Side-chain swaps in a minibinder against a plant C2 domain-containing protein

The surface the binder covers is mainly a patch of β-strands and adjoining loops, where aromatic and aliphatic side chains lie among arginines. The target is a C2 domain-containing protein from Malpighiales, possibly just one domain of it, and the binder is a helical, 67-residue miniprotein. All structures and binding effects described here are computed, not measured.

Target sequence: MDCELQRTIKKKRISKDKDYDIDLLVSIHDADGLDNPTRYPSIKARIYRVVFWVHPNDAYATDVVAGLPNPAWNIMKHIIKLDQSKNFRFLFVEVLRAGPPGFAPDPGTSTGMTLVGRVRIPLPKVSEQKGGRYGLVRLEGDGYRAEGHISVTLEMIKKEKKKMKEDHYV

Starting binder: MTIAEFLLEAAKKYEEDSELMKKVVKKIENSPSLSEKKKRELLKKLADVWFTGGDDESYEKVDELIK

Modelled complex:
């Protein structure tokens, strides 16, 4: 009955969907209000890293930066290639307090990273750019409370697929 | 704010979470057999799913631990 028709229809749909890629450009600027000194007077090293992802198995991390008083990573337009076969709705963002630079983690123990704050940010629509100062939340004891903000800019870009080999740098 | 309050407010405010997540929160809170310590542990797992990009399967795995 219909295997040839279904293959024909599927072939046309796939051809339409294969003509472009979608990239998310992520800029991680800075954060403020982390580890309030009144609440956390004992913190000696205020050194922070951001980890962010759209899909959990594909996470990205900034270098660590000192918060003196506020860390600024100034990551500009980091490219995440979005998998159109999956649903993508959010950028997930975590701010972590790092241990001293250059220290190797002990085997079988944590790396000394402390989760300071989290947020998930809705992705903009295709061809849209959205910037904002997003409130972080921190798990403390048995609940969540506000823990400062992180400044992020997101841009969704529809890109034509590369058909020829080119030497390009991002 | 408690973890349960956070999750329910997030679901209400954004309409982005599944009905399953909301049901699991209420099932944990209302369980007569779970200790308060265990309720907190399960709610932390559920919040982690919400913050890491979990799906309904991930929420179902937490639900199975209530049994």
């Amino acid at each position: 009955m219909d295997c040839e028709l279904q293959r024909t229809i599927k072939k046309k749909r796939i051809s339409k969907d294969k003509d472009y890629d979608i990239d998310l450009l992520v800029s991680i600027h800075d954060a403020d209000g982390l580890d309030n000194p009144t609440r956390y007077p004992s913190i000696k090293a205020r050194i922070y890293r951001v980890v962010f992802w759209v899909h959990p198995n594909d996470a990205y991390a900034t270098d660590v930066v000192a918060g003196l008083p506020n860390p600024a990573w100034n990551i500009m337009k980091h490219i995440i290639k979005l998998d159109q076969s999956k649903n993508f709705r959010f950028l997930f963002v975590e701010v972590l307090r790092a241990g001293p630079p250059g220290f190797a983690p002990d085997p079988g123990t944590s790396t000394g990273m402390t989760l300071v704050g989290r947020v998930r940010i809705p992705l903009p629509k295709v061809s849209e750019q959205k910037g904002g100062r997003y409130g972080l939340v921190r798990l403390e004891g048995d609940g969540y409370r506000a823990e400062g903000h992180i400044s992020v800019t997101l841009e969704m870009i529809k890109k034509e697929k590369k058909k020829m080999k080119e030497d390009h740098y991002v | 704010m408690t973890i349960a309050e956070f999750l329910l407010e997030a679901a209400k405010k954004y309409e982005e979470d599944s009905e399953l997540m909301k049901k699991v929160v209420k099932k944990i809170e209302n369980s007569p057999s779970l200790s308060e310590k265990k309720k907190r542990e399960l709610l932390k797992k559920l919040a982690d799913v919400w913050f890491t990009g979990g799906d309904d399967e991930s929420y179902e795995k937490v639900d199975e631990l209530i049994k």

Each trial swaps binder residues in the template, the best design so far, and is compared with it.

1. Met1→Ala/Asp48→Leu. Met1 makes a backbone hydrogen bond with target Tyr144, and Asp48, in helix 3, forms a salt bridge with target Arg118. The pair brings a large predicted loss, with no reliable placement of the binder. Alanine keeps the backbone groups whereas leucine removes the charge, so I suspect position 48, though the swaps are not separated.

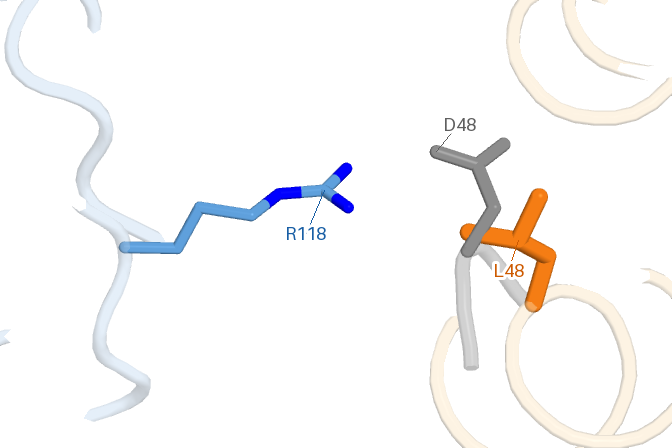
Asp48→Leu, overlaid on the template's pose near target Arg118, with the old side chain gray, the new one orange and target residues blue. Here and below, any dashes link polar atoms that lie close in one sampled model; the description keeps to bonds found in a majority of the models.

2. Glu16→Lys. In helix 2, Glu16 lies against target Arg89 and hydrogen-bonds to it through the backbone. The variant is a poorer predicted binder. Lys16 finds no lasting partner, and binder Asp17 loses its salt bridge to target Arg120. A positive charge is probably unwelcome near these arginines.

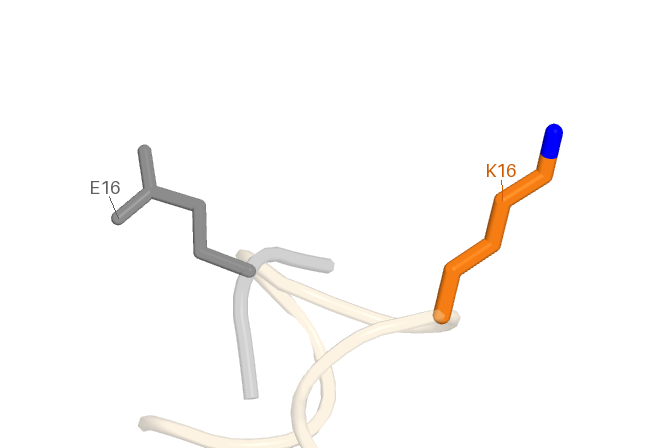
Glu16→Lys, with the old binder overlaid on the new pose and no target residue close enough to draw.

3. Phe51→Met. This helix 3 ring rests on target Arg118, Val137 and Tyr144. The swap is predicted to be very harmful, leaving the binding mode uncertain. Methionine is hydrophobic too, but its slim, flexible chain may fill the site poorly.

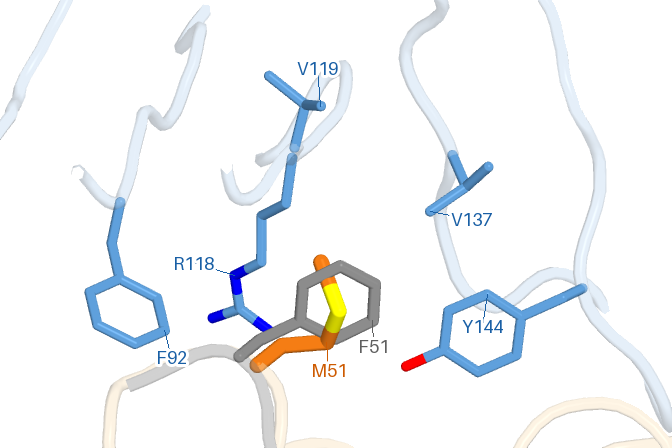
Phe51→Met among target Phe92, Arg118, Val137 and Tyr144.

4. Lys44→Tyr. Lys44, also in helix 3, leans on target Leu139. A large predicted loss follows, and no dependable complex emerges. A stiff, neutral ring may suit this spot less than a flexible cation, given the nearby target Asp142.

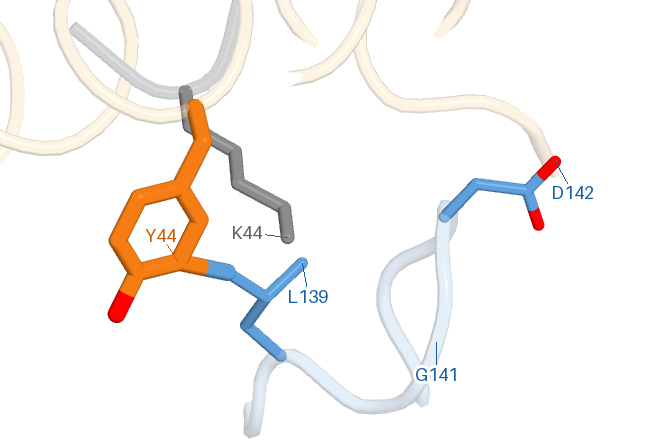
Lys44→Tyr beside target Leu139, Gly141 and Asp142.

5. Glu16→Leu/Asp17→Pro. The old residues engage target Arg89 and Arg120, respectively. This is a far poorer predicted binder, with no trustworthy pose. Both negative charges disappear and proline may disturb helix 2; either change could be responsible.

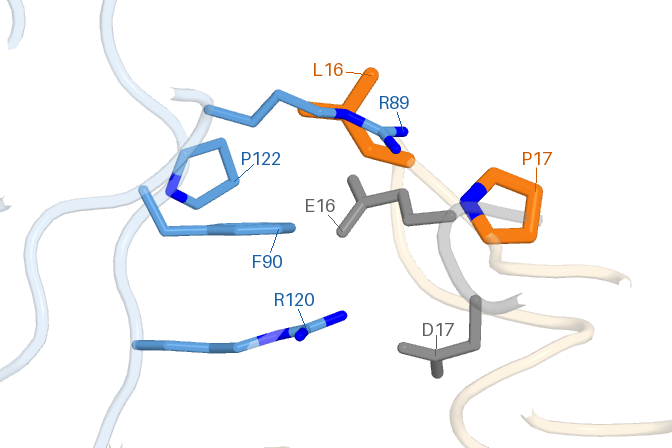
Glu16→Leu/Asp17→Pro near target Arg89, Phe90 and Arg120.

6. Ala10→Gln/Glu64→Lys. Neither residue, in helices 1 and 4 respectively, has a persistent target contact. Together the swaps give a predicted gain, and both enter the template. The new side chains also stay free of the target, but binder Phe51 now reaches target Arg120. The effect may be indirect, and neither swap can be credited alone.

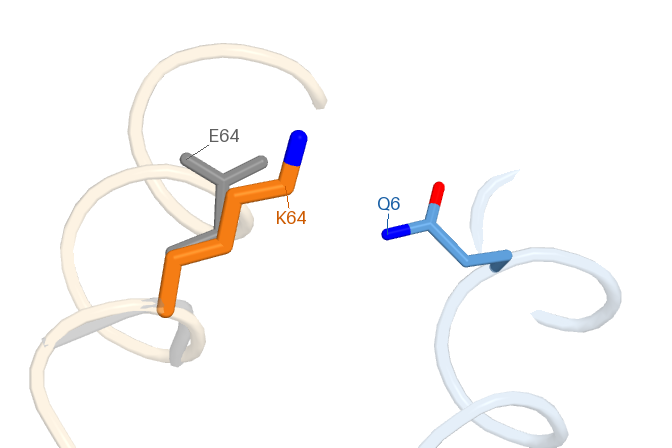
Glu64→Lys near target Gln6, with the old binder overlaid on the new pose.

7. Gly53→Met/Glu60→Met. Gly53, in a loop, only grazes target Pro56 and Phe92, while Glu60 in helix 4 has no regular partner. The combination is predicted to be very harmful, and the binder cannot be placed with confidence. The loop may need glycine's small size or backbone freedom, but the other swap could contribute.

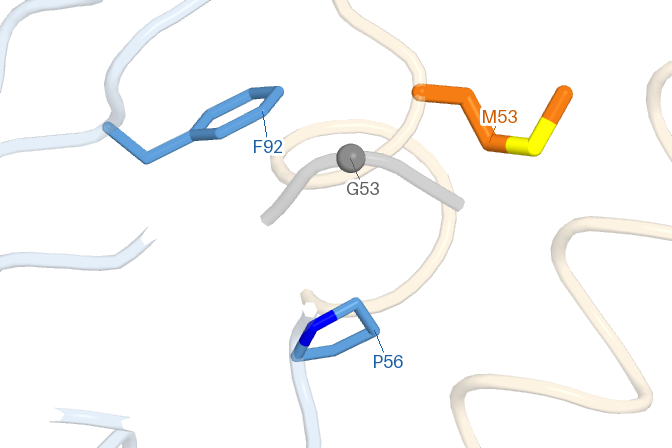
Gly53→Met beside target Pro56 and Phe92.

8. Lys44→Arg. The lysine lies against target Leu139. Arginine is predicted to be harmless but no real improvement, so the template keeps lysine. Arg44 retains that contact and hydrogen-bonds to the backbone of target Gly141, while binder Phe51 loses touch with target Arg120. Unlike tyrosine, it preserves a long, positive side chain, which seems to be what matters.

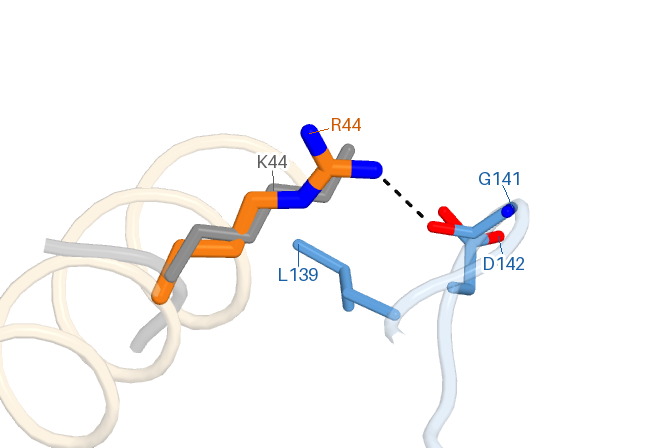
Lys44→Arg beside target Leu139, Gly141 and Asp142.

9. Lys44→Ser/Phe51→Lys. Lys44 touches target Leu139, and Phe51 sits against target Arg118, Val119, Arg120, Val137 and Tyr144. The predicted loss is large, with no well-defined pose. Serine lacks reach and charge, and lysine puts a cation between arginines, so both are plausible causes.

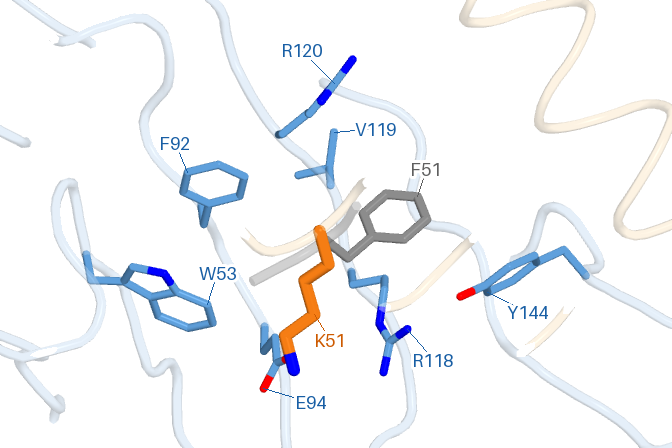
Phe51→Lys among target Phe92, Glu94, Arg118, Arg120 and Tyr144.

10. Phe6→Trp/Asp48→Glu. Phe6, in helix 1, nestles against target Val137 and Tyr144, and Asp48 pairs with target Arg118. Although both swaps are conservative, the result is a much poorer predicted binder whose position is unresolved. Each enlarges a side chain, so the fit may be tight at one site or both.

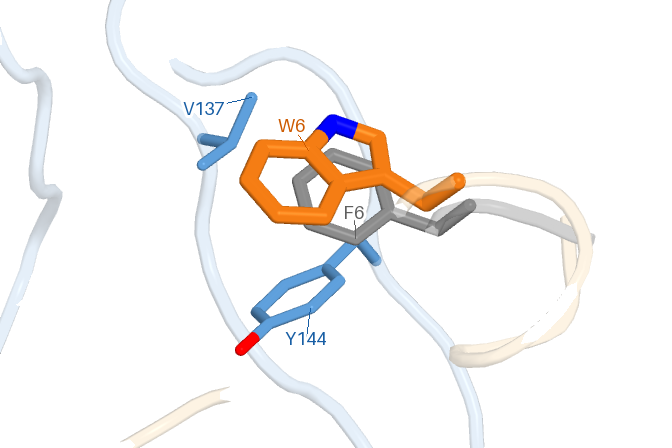
Phe6→Trp against target Val137 and Tyr144.

11. Trp50→Glu/Asp56→Trp. Trp50, in helix 3, lies along target Arg120 with a backbone hydrogen bond to it, and Asp56, in helix 4, brushes target Ile9. These swaps are predicted to be strongly harmful, yielding no credible complex. Glutamate complements arginine's charge but cannot replace an indole's broad surface; the added bulk at 56 may also be at fault.

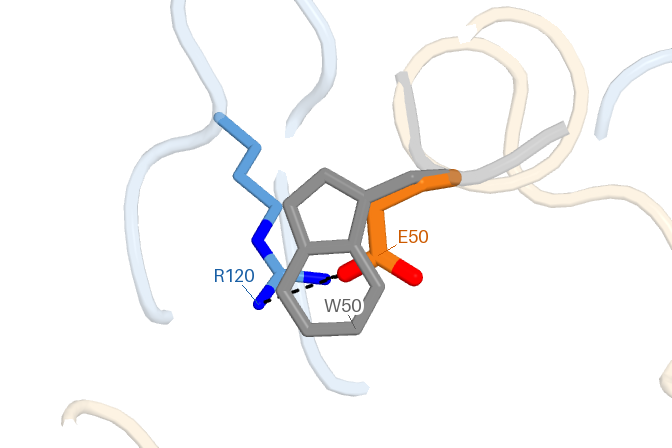
Trp50→Glu beside target Arg120.

12. Ile3→Met/Glu16→Tyr. Ile3, in helix 1, contacts target Leu139, Asp142, Gly143 and Tyr144, while Glu16 has no stable partner in this template. The outcome is a predicted loss. Met3 keeps the same neighbours and Tyr16 reaches target Phe90, but binder Phe51 parts from target Arg120. Losing isoleucine's rigidity or glutamate's charge might outweigh the new contact.

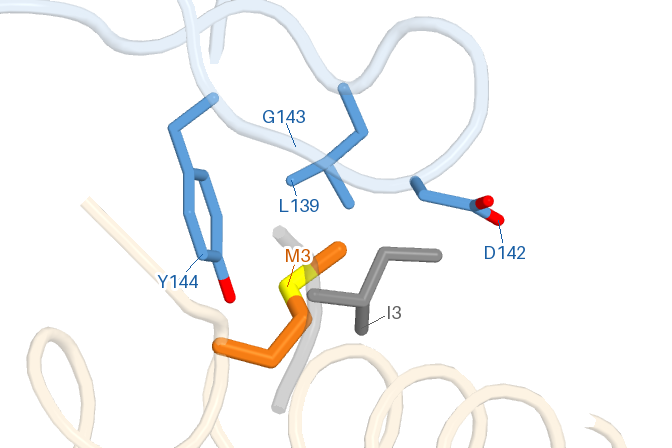
Ile3→Met against target Leu139, Asp142, Gly143 and Tyr144.

13. Lys23→Thr. This helix 2 lysine makes no sustained contact with the target. The swap is predicted to be harmless, with no clear benefit, and is not kept. Threonine makes no lasting contact either, suggesting that the lysine is dispensable.

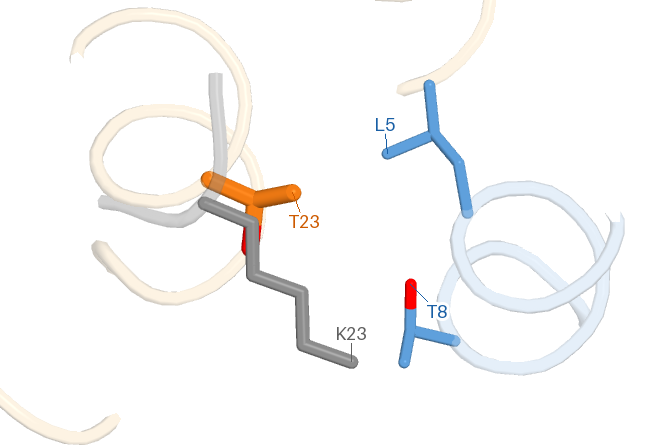
Lys23→Thr near target Leu5 and Thr8.

14. Lys23→Val. The same unengaged lysine is replaced. The variant is a better predicted binder and becomes the template. Val23 shows no steady contact in this trial, so contacts do not explain the gain. Valine resembles threonine with a methyl in place of the hydroxyl, which may better suit the nearby target Leu5.

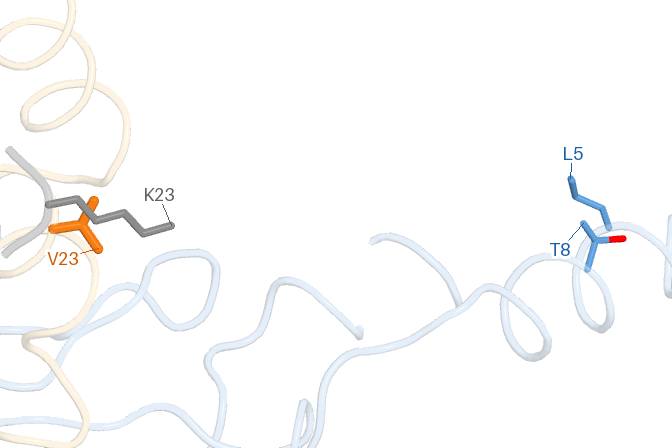
Lys23→Val near target Leu5 and Thr8.

15. Phe6→His. Phe6 rests on target Val137 and Tyr144. Histidine brings a large predicted loss, and the docking becomes unreliable. Its smaller, polar ring is probably a poor match for this hydrophobic patch.

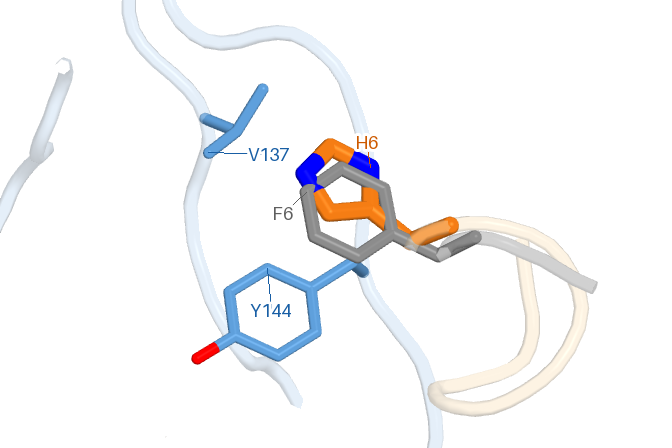
Phe6→His, overlaid on the template's pose beside target Val137 and Tyr144.

16. Phe51→Leu. In this template the ring touches target Arg118, Val119, Arg120 and Val137. The swap is predicted to be helpful and is carried forward. Leu51 settles against target Arg118, Val137 and Tyr144. Since methionine fares badly here, hydrophobicity alone is not enough; leucine's compact, branched shape probably fits better.

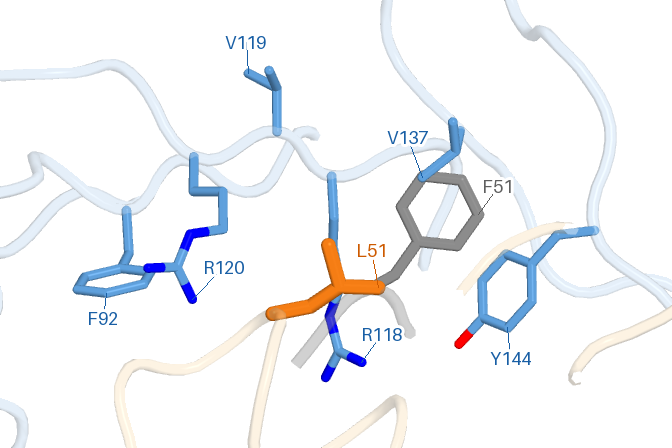
Phe51→Leu among target Arg118, Val119, Arg120, Val137 and Tyr144.

17. Asp17→His. Asp17 now lies against target Arg89 and Phe90, forming a salt bridge with the arginine. The variant is a far poorer predicted binder. His17 keeps both neighbours, but a hydrogen bond replaces the salt bridge, which suggests that the negative charge is what counts.

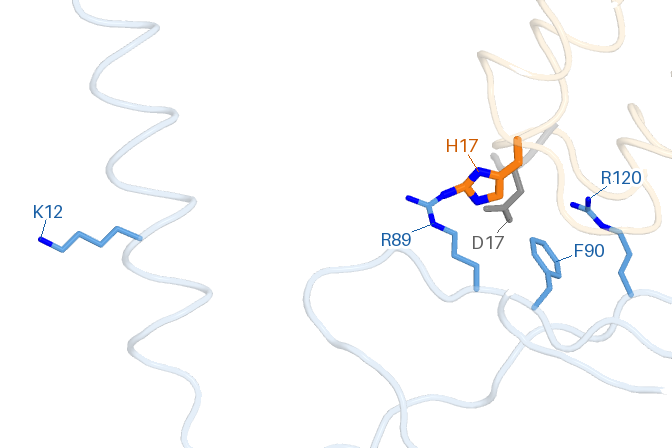
Asp17→His near target Lys12, Arg89, Phe90 and Arg120.

18. Asp48→Trp. Asp48 is salt-bridged to target Arg118. This swap is predicted to be very harmful. Trp48 spreads over target Leu115, Arg118 and Leu139, and the binder shifts. Binder Thr52 gains contact with target Arg118, and Met1 trades its backbone hydrogen bond to target Tyr144 for simple packing. Binder Ile3 leaves target Leu139, and Lys44 loses the salt bridge it makes to target Asp142 in this template. The extra surface apparently cannot repay the lost charge pairs and displaced pose.

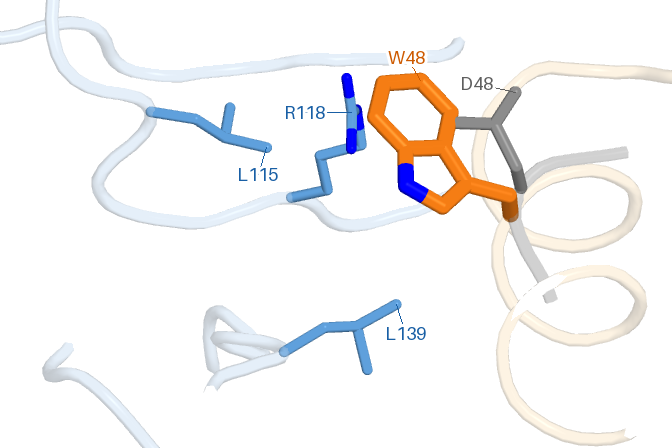
Asp48→Trp against target Leu115, Arg118 and Leu139.

19. Gly53→Trp/Glu60→Asn. Gly53 skims target Pro56 and Phe92, and Glu60 now touches target Ile9. The pair gives a large predicted loss. The new tryptophan meets target His55 and Pro56, while Asn60 lets go of Ile9. As in trial 7, both positions change, so loop strain cannot be distinguished from loss of the glutamate.

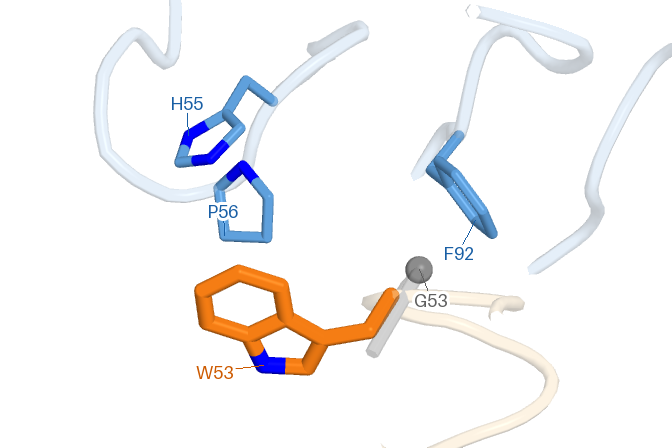
Gly53→Trp beside target His55, Pro56 and Phe92.

The best design is that of trial 16, carrying Ala10→Gln/Lys23→Val/Phe51→Leu/Glu64→Lys. It is a far better predicted binder than the start, with a confidently modelled interface.

Final binder: MTIAEFLLEQAKKYEEDSELMKVVVKKIENSPSLSEKKKRELLKKLADVWLTGGDDESYEKVDKLIK

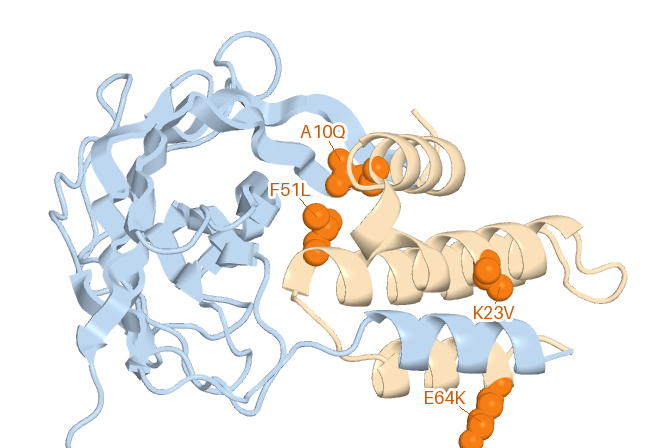
The final complex, with the target pale blue, the binder pale orange and side chains that differ from the start as orange spheres.

The predictions favor a closely fitted hydrophobic centre over the target's Val137, Leu139 and Tyr144, supplied by binder Ile3, Phe6, Ala47 and Leu51. Position 6 does best with phenylalanine, and 51 with branched leucine. Binder Trp50 covers target Arg120, and Met1 and Thr52 make backbone hydrogen bonds to target Tyr144 and Trp53, though none of these is tested alone. In the final model, binder Tyr14 also meets target Phe90 and Pro122, while Leu20 and Val23 lie against target Leu5, a setting where valine is preferred to threonine or lysine.

Around this centre, the predictions favor complementary charges: aspartates at binder 17 and 48 for target Arg89 and Arg118, and Arg40 with lysine or arginine at 44 near target Asp142. They disfavor lysine at 16, a polar ring at 6, methionine at 51, and aromatic replacements for the charged residues at 17, 44 and 48, even when these add contacts. Gly53 and Glu60 are best retained, on the evidence of paired swaps only.